Designing a minibinder against a LAGLIDADG homing endonuclease domain

An arginine flanked by two more arginines marks a positively charged loop on the target, a homing endonuclease LAGLIDADG domain-containing protein. The site extends from this loop across several strands to another basic loop.

Target sequence: MLSEDYIIGLVDGEGSFYVRLNEDIRRRNKVELKFSVKLRHQDKEILEELQKSFGCGKIYLQKDRRPNHTDCYRFEVNNKKDIAEKVIPFFEKNPPKIQSRKKDFDLFKQIADLSQMTELNMEKINLLKQEMHWGLAVYGKTVRTVGNQ

The binder has 63 residues and forms two helices joined by a short loop.

Starting binder sequence: NKKEKEEIINFILDILQDRINFLERELHDYKEDGDDDPEEIQMIIEEIKMLKKAEKKLDKELQ

Predicted complex (target, then binder):
Amino acid sequence: MLSEDYIIGLVDGEGSFYVRLNEDIRRRNKVELKFSVKLRHQDKEILEELQKSFGCGKIYLQKDRRPNHTDCYRFEVNNKKDIAEKVIPFFEKNPPKIQSRKKDFDLFKQIADLSQMTELNMEKINLLKQEMHWGLAVYGKTVRTVGNQ
Amino acid sequence: NKKEKEEIINFILDILQDRINFLERELHDYKEDGDDDPEEIQMIIEEIKMLKKAEKKLDKELQ
């Protein structure tokens, strides 16, 4: 139902590639990965179609407790197997078109690949993560300055 | 002011719910994969409990 071009456009505008490093040495999942799309409550059906298109993920209600604000829904994929087998292959074939989003995907993929290795290079993963979402916003895009490691 | 306070609290509630969702998914996947580490499972359960407790307290602030 959703075309590949539609999904690319939706993710350019509303998609998020997210990485969290887990500092607790007792936890096995050191690198938490998430792909998500958040839309307003009335657009839940679009997220259901996205879920069908990827063949994975969960849809969560995100309540807005402020007066006169609409609730949202969030489609999320945070299982490493699904990210590696479903999400990443789609965007490798269908890269995001907005430069900052494409850069975030490229970094997300590199981190995901490194996180699958038996020995985790957490230093390299952290350096790659620091390049995501760091920089000066220009025309609604984020710009990372040279030398800001 | 009251509007700024509501925006900040709602932002924090979003973060808490997002973290709870992730951890609950992780527990589900851990059990589905047959991995059984009682100490790690207990740590995740306690973190979820604390996050839900914080969520309840912040919900009361929004009255």
């Amino acid at each position: 139902m959703l075309s590949e071009d539609y999904i690319i456009g939706l993710v350019d505008g509303e998609g998020s590639f997210y990485v969290r490093l887990n500092e607790d040495i007792r936890r096995r999942n050191k690198v938490e990965l998430k792909f998500s799309v958040k839309l307003r409550h009335q657009d839940k059906e679009i997220l259901e179609e996205l879920q069908k298109s990827f063949g994975c993920g969960k849809i969560y209600l995100q309540k807005d407790r402020r007066p006169n604000h609409t609730d949202c829904y969030r489609f999320e994929v945070n299982n490493k197997k699904d990210i590696a087998e479903k999400v990443i292959p789609f965007f490798e074939k269908n890269p995001p078109k907005i430069q900052s989003r494409k850069k975030d995907f490229d970094l997300f993929k590199q981190i995901a690949d490194l996180s699958q290795m038996t020995e985790l290079n957490m230093e390299k993963i952290n350096l790659l993560k620091q390049e995501m979402h760091w920089g000066l916003a220009v025309y609604g895009k984020t710009v990372r300055t040279v030398g800001n490691q | 002011n009251k509007k700024e306070k509501e925006e900040i609290i709602n932002f924090i509630l979003d973060i808490l719910q997002d973290r709870i969702n992730f951890l609950e998914r992780e527990l589900h996947d851990y059990k589905e994969d047959g991995d059984d580490d009682p100490e790690e499972i207990q740590m995740i359960i306690e973190e979820i409990k604390m996050l839900k407790k914080a969520e309840k307290k912040l919900d009361k602030e929004l009255q």

Every structure here is predicted, and every outcome comes from a computed assessment of the interface, with no experiment to confirm it. Each trial changes the working design, meaning the best binder so far, and is compared with it.

Trial 1. Changing methionine 43 to leucine, in the second helix, is favored by the calculation. Leucine rests against the target's Arg26 and Arg27, as methionine does. Nearby, binder Glu40 gains a hydrogen bond to the backbone of target Asn29, and binder Asp37 takes over its salt bridge to target Arg28. The benefit may come from better seating of these neighbours. Leu43 is kept.

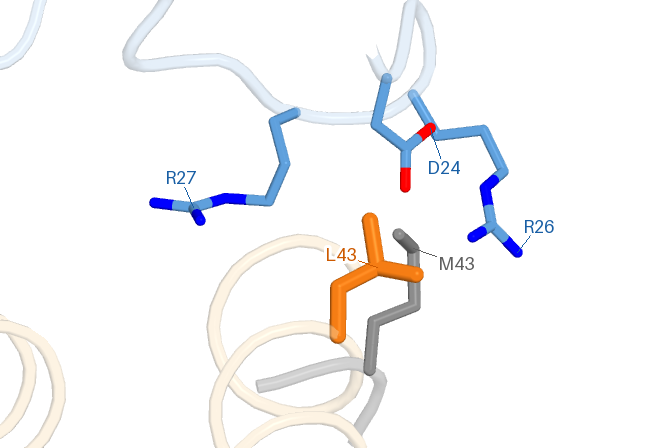
Methionine 43 to leucine beside target Asp24, Arg26 and Arg27, with the old side chain gray, the new one orange and target residues blue. Dashes in these pictures mark polar contacts in a single prediction; the text goes by what most predictions agree on, which may be fewer bonds.

Trial 2. Changing arginine 25 to glutamine and aspartate 29 to asparagine, in the first helix, is predicted to strengthen binding. Arginine puts a positive charge near target Lys58, whereas neutral glutamine lies against that lysine and hydrogen-bonds to target Tyr60 and the Asn78 backbone. Binder residue 29 moves its hydrogen bond from target Asn79 to Asn78. Relief of repulsion is a plausible reason, though neither change is isolated. Both carry forward.

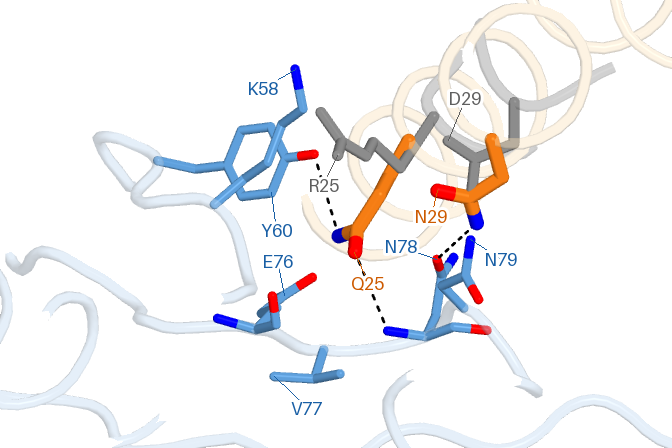
Arginine 25 to glutamine and aspartate 29 to asparagine, near target Lys58, Tyr60, Asn78 and Asn79.

Trial 3. Changing isoleucine 44 to valine, in the second helix, is predicted to be harmless but no help. The shorter side chain scarcely reaches target Arg27, and binder Tyr30 loses contact with target Arg28. These contacts appear dispensable here. The working design keeps Ile44.

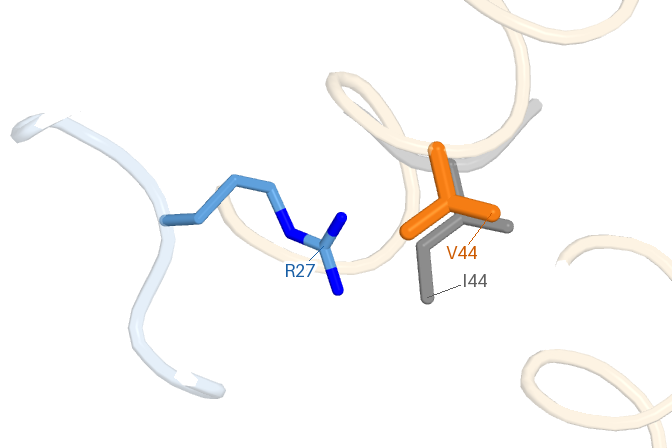
Isoleucine 44 to valine beside target Arg27.

Trial 4. Changing leucine 16 to valine, in the first helix, scores about level with the working design. Neither side chain touches the target consistently, which probably explains the indifference. Leu16 stays.

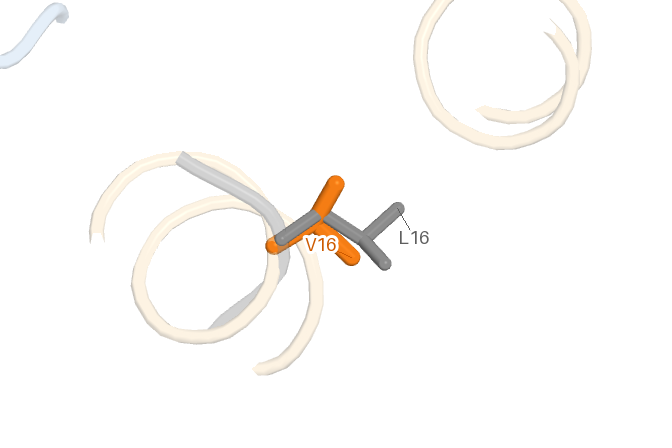
Leucine 16 to valine, with no target residue near enough to draw.

Trial 5. Changing glutamate 40 to tyrosine, in the second helix, is strongly disfavored by the calculation. Glutamate forms a salt bridge with target Arg27 and hydrogen-bonds to the backbone of target Arg28 and Asn29. Tyrosine still hydrogen-bonds to this loop, but loses the charge pairing and the Asn29 bond. A carboxylate seems better suited to so basic a surface, and Glu40 stays.

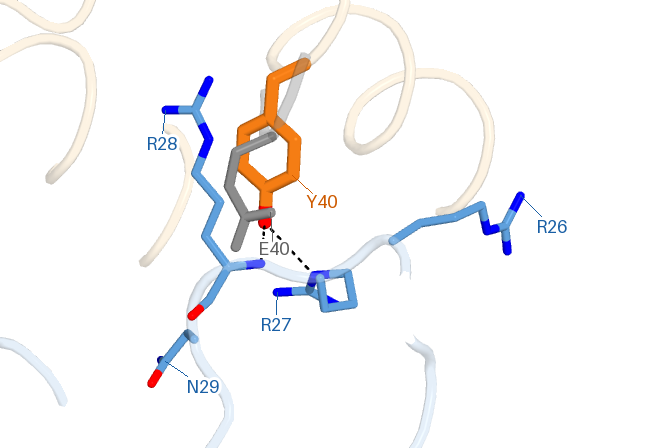
Glutamate 40 to tyrosine beside target Arg26, Arg27, Arg28 and Asn29.

Trial 6. Changing leucine 13 to lysine, arginine 19 to glutamine, histidine 28 to arginine and aspartate 33 to leucine, all in the first helix, is predicted to weaken binding greatly. Binder Lys13 brings like charge to target Arg65, and residue 19 trades its salt bridge with target Glu32 for a hydrogen bond. Binder residue 28 turns from target Lys58 to Tyr60, while residue 33 loses its bond to target Asn79. The whole binder shifts, no single change can be blamed, and none is kept.

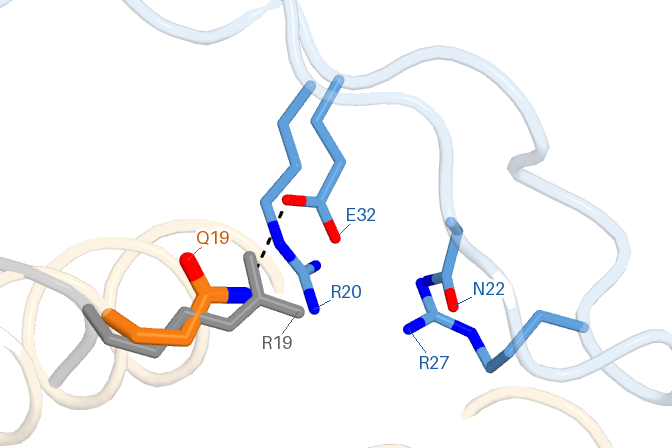
Arginine 19 to glutamine among target Arg20, Asn22, Arg27 and Glu32.

Trial 7. Changing asparagine 10 to tyrosine, in the first helix, along with isoleucine 44 to valine leaves predicted binding about the same. Asparagine hydrogen-bonds to target Asp64 and the Arg65 backbone, whereas tyrosine leans on target Arg65 and Arg66. Since the valine is neutral alone, ring packing may roughly repay the lost bonds. Neither change is adopted here.

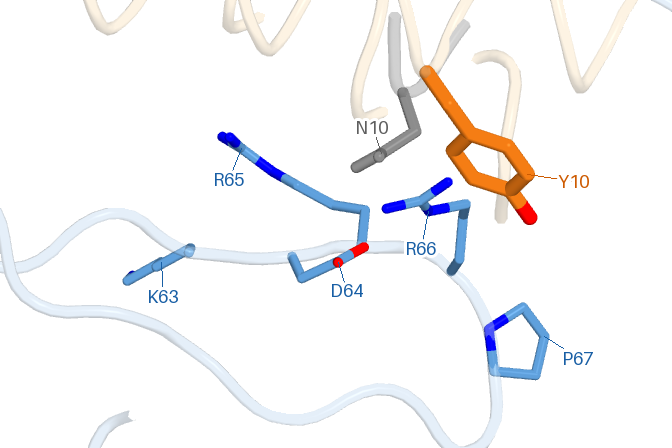
Asparagine 10 to tyrosine along the target loop from Lys63 to Pro67.

Trial 8. With leucine 13 changed to aspartate, the calculation shows no clear preference. Aspartate preserves the contact with target Arg65 and adds a salt bridge, but binder Gln17 loses its hydrogen bond to that arginine. The gain and loss may cancel, and Leu13 remains.

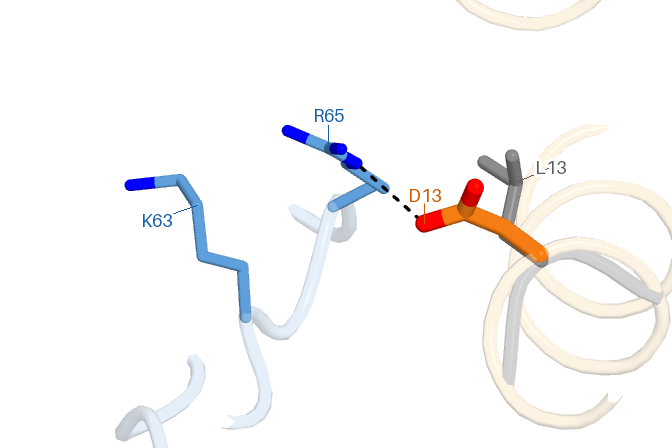
Leucine 13 to aspartate near target Lys63 and Arg65.

Trial 9. Changing asparagine 29 to glutamine and glutamate 40 to serine scores far below the working design. Binder residue 29 switches its hydrogen bond from target Asn78 to Asn79. Short, uncharged serine retains only the bond to the backbone of target Arg28. The lost acid is a likely cause, given trial 5, but the glutamine may contribute. Both are dropped.

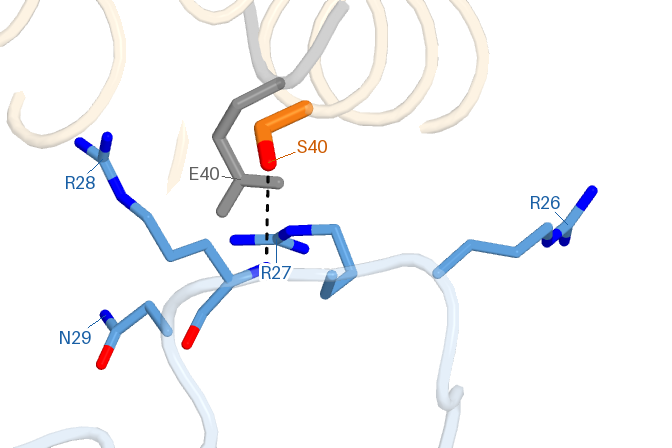
Glutamate 40 to serine beside the target loop from Arg26 to Asn29.

Trial 10. Changing asparagine 21 to alanine, glutamine 25 to phenylalanine, aspartate 33 to tyrosine and isoleucine 44 to threonine is predicted to destabilize the complex severely. In the first helix, alanine still touches target Tyr60, and phenylalanine spreads over target Lys58, Tyr60, Glu76 and Asn78. Threonine gains a hydrogen bond to target Arg27, but the other changed positions lose theirs to target Tyr60, Asn78 and Asn79. Packing may be a poor substitute on this polar patch. The set is discarded.

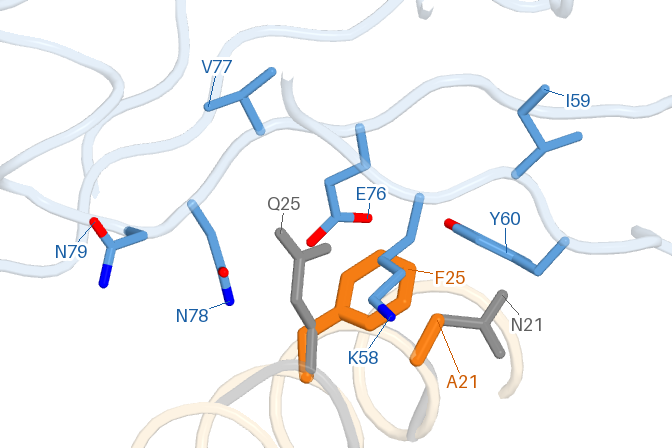
Glutamine 25 to phenylalanine and asparagine 21 to alanine, near target Lys58, Tyr60, Glu76 and Asn78.

Trial 11. Changing glutamate 6 to glutamine, early in the first helix, is predicted to be neutral. Glutamate only grazes target Arg66 and Pro67, and glutamine settles against the proline. Charge seems to matter little at this edge of the interface. The working design is unchanged.

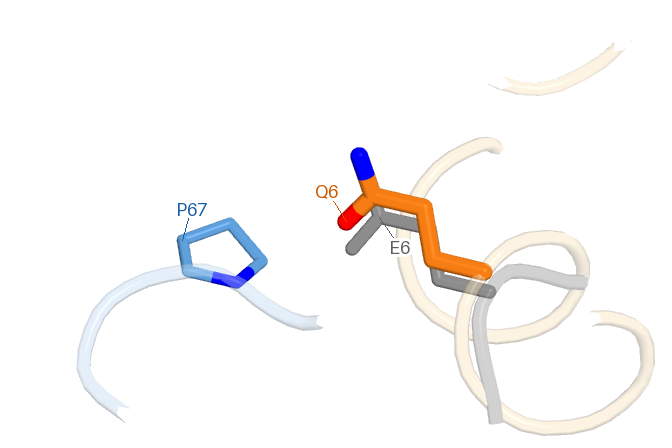
Glutamate 6 to glutamine beside target Pro67.

Trial 12. Changing arginine 19 to aspartate is predicted to be very harmful. Arginine sits near the like charges of target Arg20 and Arg27 but pairs with target Glu32. Aspartate pairs with Arg20 instead, the binder shifts, and binder Asn10 loses its bonds to target Asp64 and Arg65. Trial 6 also loses the Glu32 salt bridge and shifts, suggesting that this bridge helps position the helix. Arg19 stays.

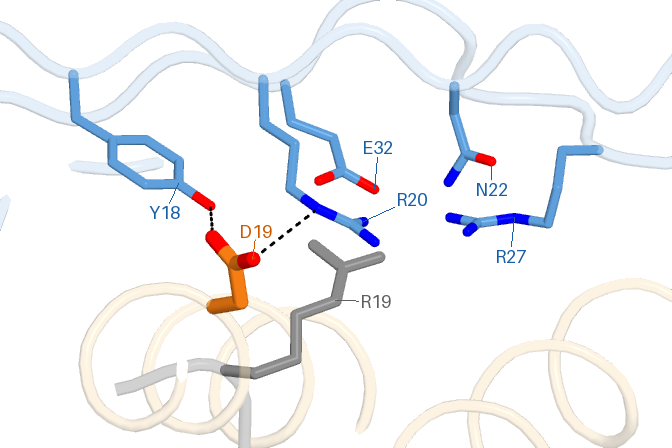
Arginine 19 to aspartate among target Tyr18, Arg20, Arg27 and Glu32.

Trial 13. Changing glutamate 6 to leucine, glutamine 17 to glutamate, glutamate 26 to glutamine and isoleucine 44 to tryptophan is heavily disfavored by the calculation. Leucine contacts target Arg66 and Pro67, and binder Glu17 pairs with target Arg65. However, binder residue 26 gives up its salt bridge to target Arg27 and its hydrogen bond to target Asn29, while tryptophan hardly meets Arg27. A looser hold on the arginine loop may outweigh the gains. None of these changes is kept.

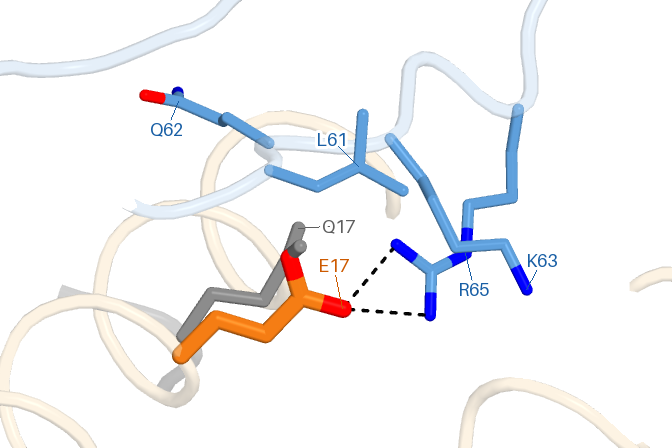
Glutamine 17 to glutamate near target Gln62, Lys63 and Arg65.

Trial 14. Changing glutamate 26 to proline, in the first helix, is predicted to weaken binding sharply. The links to target Arg27 and Asn29 vanish, and binder Gln25 and Asn29 lose hydrogen bonds to target Asn78. Proline also lacks the backbone hydrogen that a helix uses, so distortion may matter as much as lost charge. Glu26 is retained.

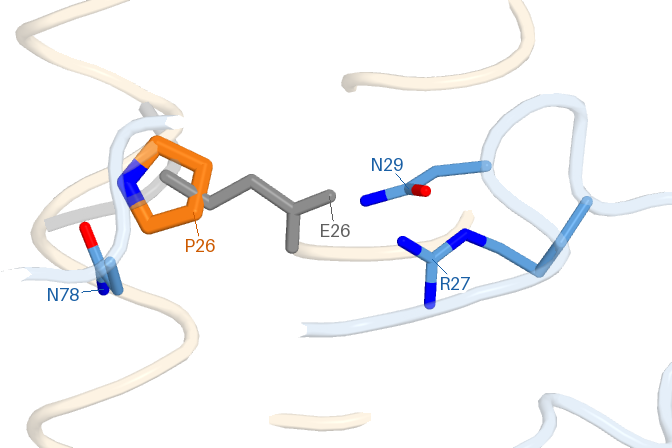
Glutamate 26 to proline near target Arg27, Asn29 and Asn78.

Trial 15. Changing asparagine 21 to leucine and tyrosine 30 to glutamate, in the first helix, scores far below the working design. Residue 21 still touches target Tyr60, but its backbone no longer bonds to it. Glutamate replaces tyrosine's packing and hydrogen bond on target Arg28 with a salt bridge. Farther away, binder Asn10 and Asp14 lose hydrogen bonds. The local contacts do not readily explain so large a drop, and both changes are dropped.

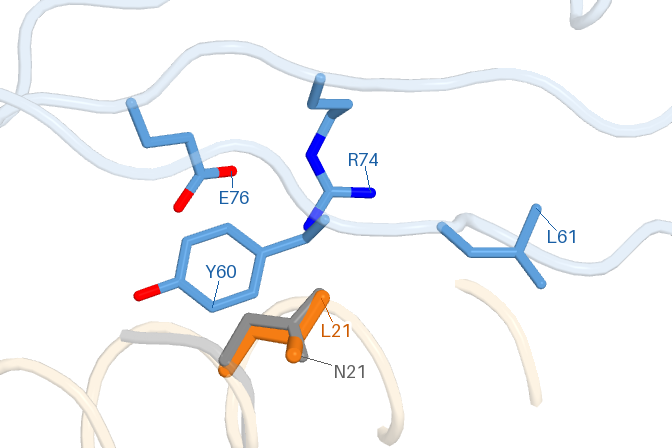
Asparagine 21 to leucine near target Tyr60, Arg74 and Glu76.

Trial 16. Changing phenylalanine 22 to valine, in the first helix, and glutamate 40 to aspartate is predicted to destabilize the complex. Valine loses the ring's packing against target Glu32, Lys34 and Asn78. Aspartate keeps the salt bridge to target Arg27 but misses the backbone of target Asn29. Retained charge may explain why the loss is milder than in trials 5 and 9. Either change could cause it, and neither is kept.

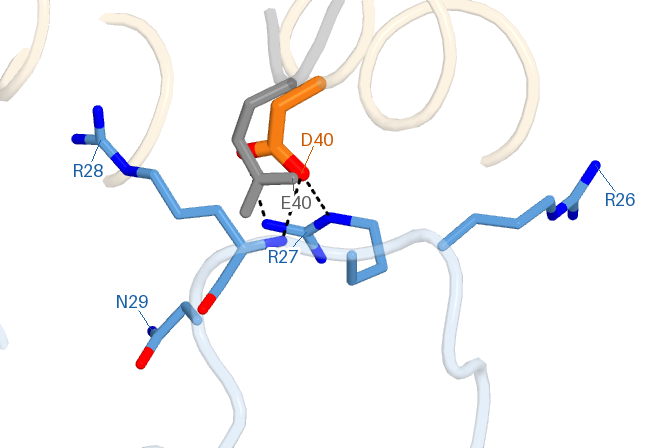
Glutamate 40 to aspartate beside target Arg27, Arg28 and Asn29.

Trial 17. Changing asparagine 10 to tyrosine, isoleucine 15 to lysine, aspartate 18 to leucine and histidine 28 to tryptophan, all in the first helix, is predicted to be helpful. Tyrosine again trades hydrogen bonds for packing, and lysine leaves target Val146 to brush Gln149. Leucine gives up a salt bridge with target Lys34, but removes a like charge near target Glu76 and lies against Arg74 and Gln149. Tryptophan touches target Lys58 without histidine's hydrogen bond. Less repulsion and nonpolar contact with long basic side chains may explain the gain, though credit belongs to the set. All four are kept.

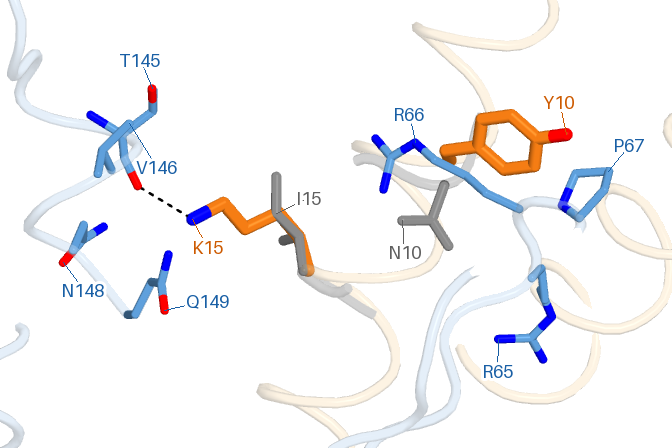
Asparagine 10 to tyrosine and isoleucine 15 to lysine, near target Arg65, Arg66, Val146 and Gln149.

The best design overall combines the changes from trials 1, 2 and 17. It scores far above the start, and its interface is predicted with confidence.

Final binder sequence: NKKEKEEIIYFILDKLQLRINFLEQELWNYKEDGDDDPEEIQLIIEEIKMLKKAEKKLDKELQ

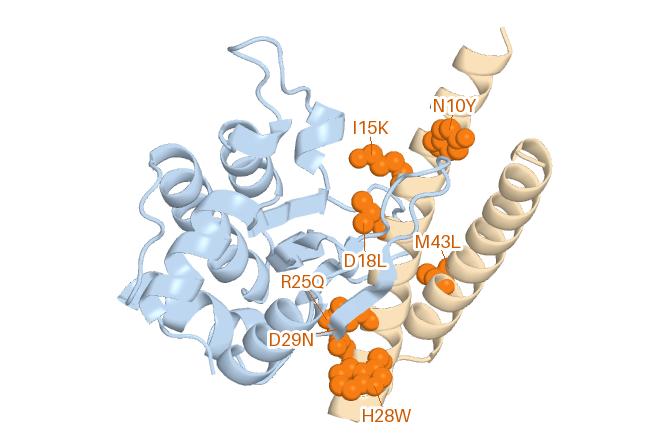
The final complex, with the target pale blue, the binder pale orange and side chains that differ from the start as orange spheres.

The predictions favor a binder that meets the target's Arg27 loop with acids. Glutamate at binder position 40 has the clearest support, offering both charge and reach to the loop's backbone. Glutamate also appears preferred at 26, though that evidence comes from a proline and a grouped trial. At 19 they favor arginine paired with target Glu32, despite the positive charges nearby.

Across the target's strands and its Asn78 loop, the favored binder offers hydrogen-bonding side chains, with Gln25 and Asn29 flanked by Asn21 and Asp33, together with the ring of Phe22. Leucine is favored at binder position 43, and Tyr10, Lys15, Leu18 and Trp28 are favored as a group. Positions 6, 13, 16 and 44 tolerate the single changes tried.

The predictions argue against removing the acid at 40, reversing the charge at 19, placing proline at 26, or making several of the central polar residues nonpolar at once. They also give no support to adding acids simply because the target is basic, since a new salt bridge can come at the cost of existing contacts.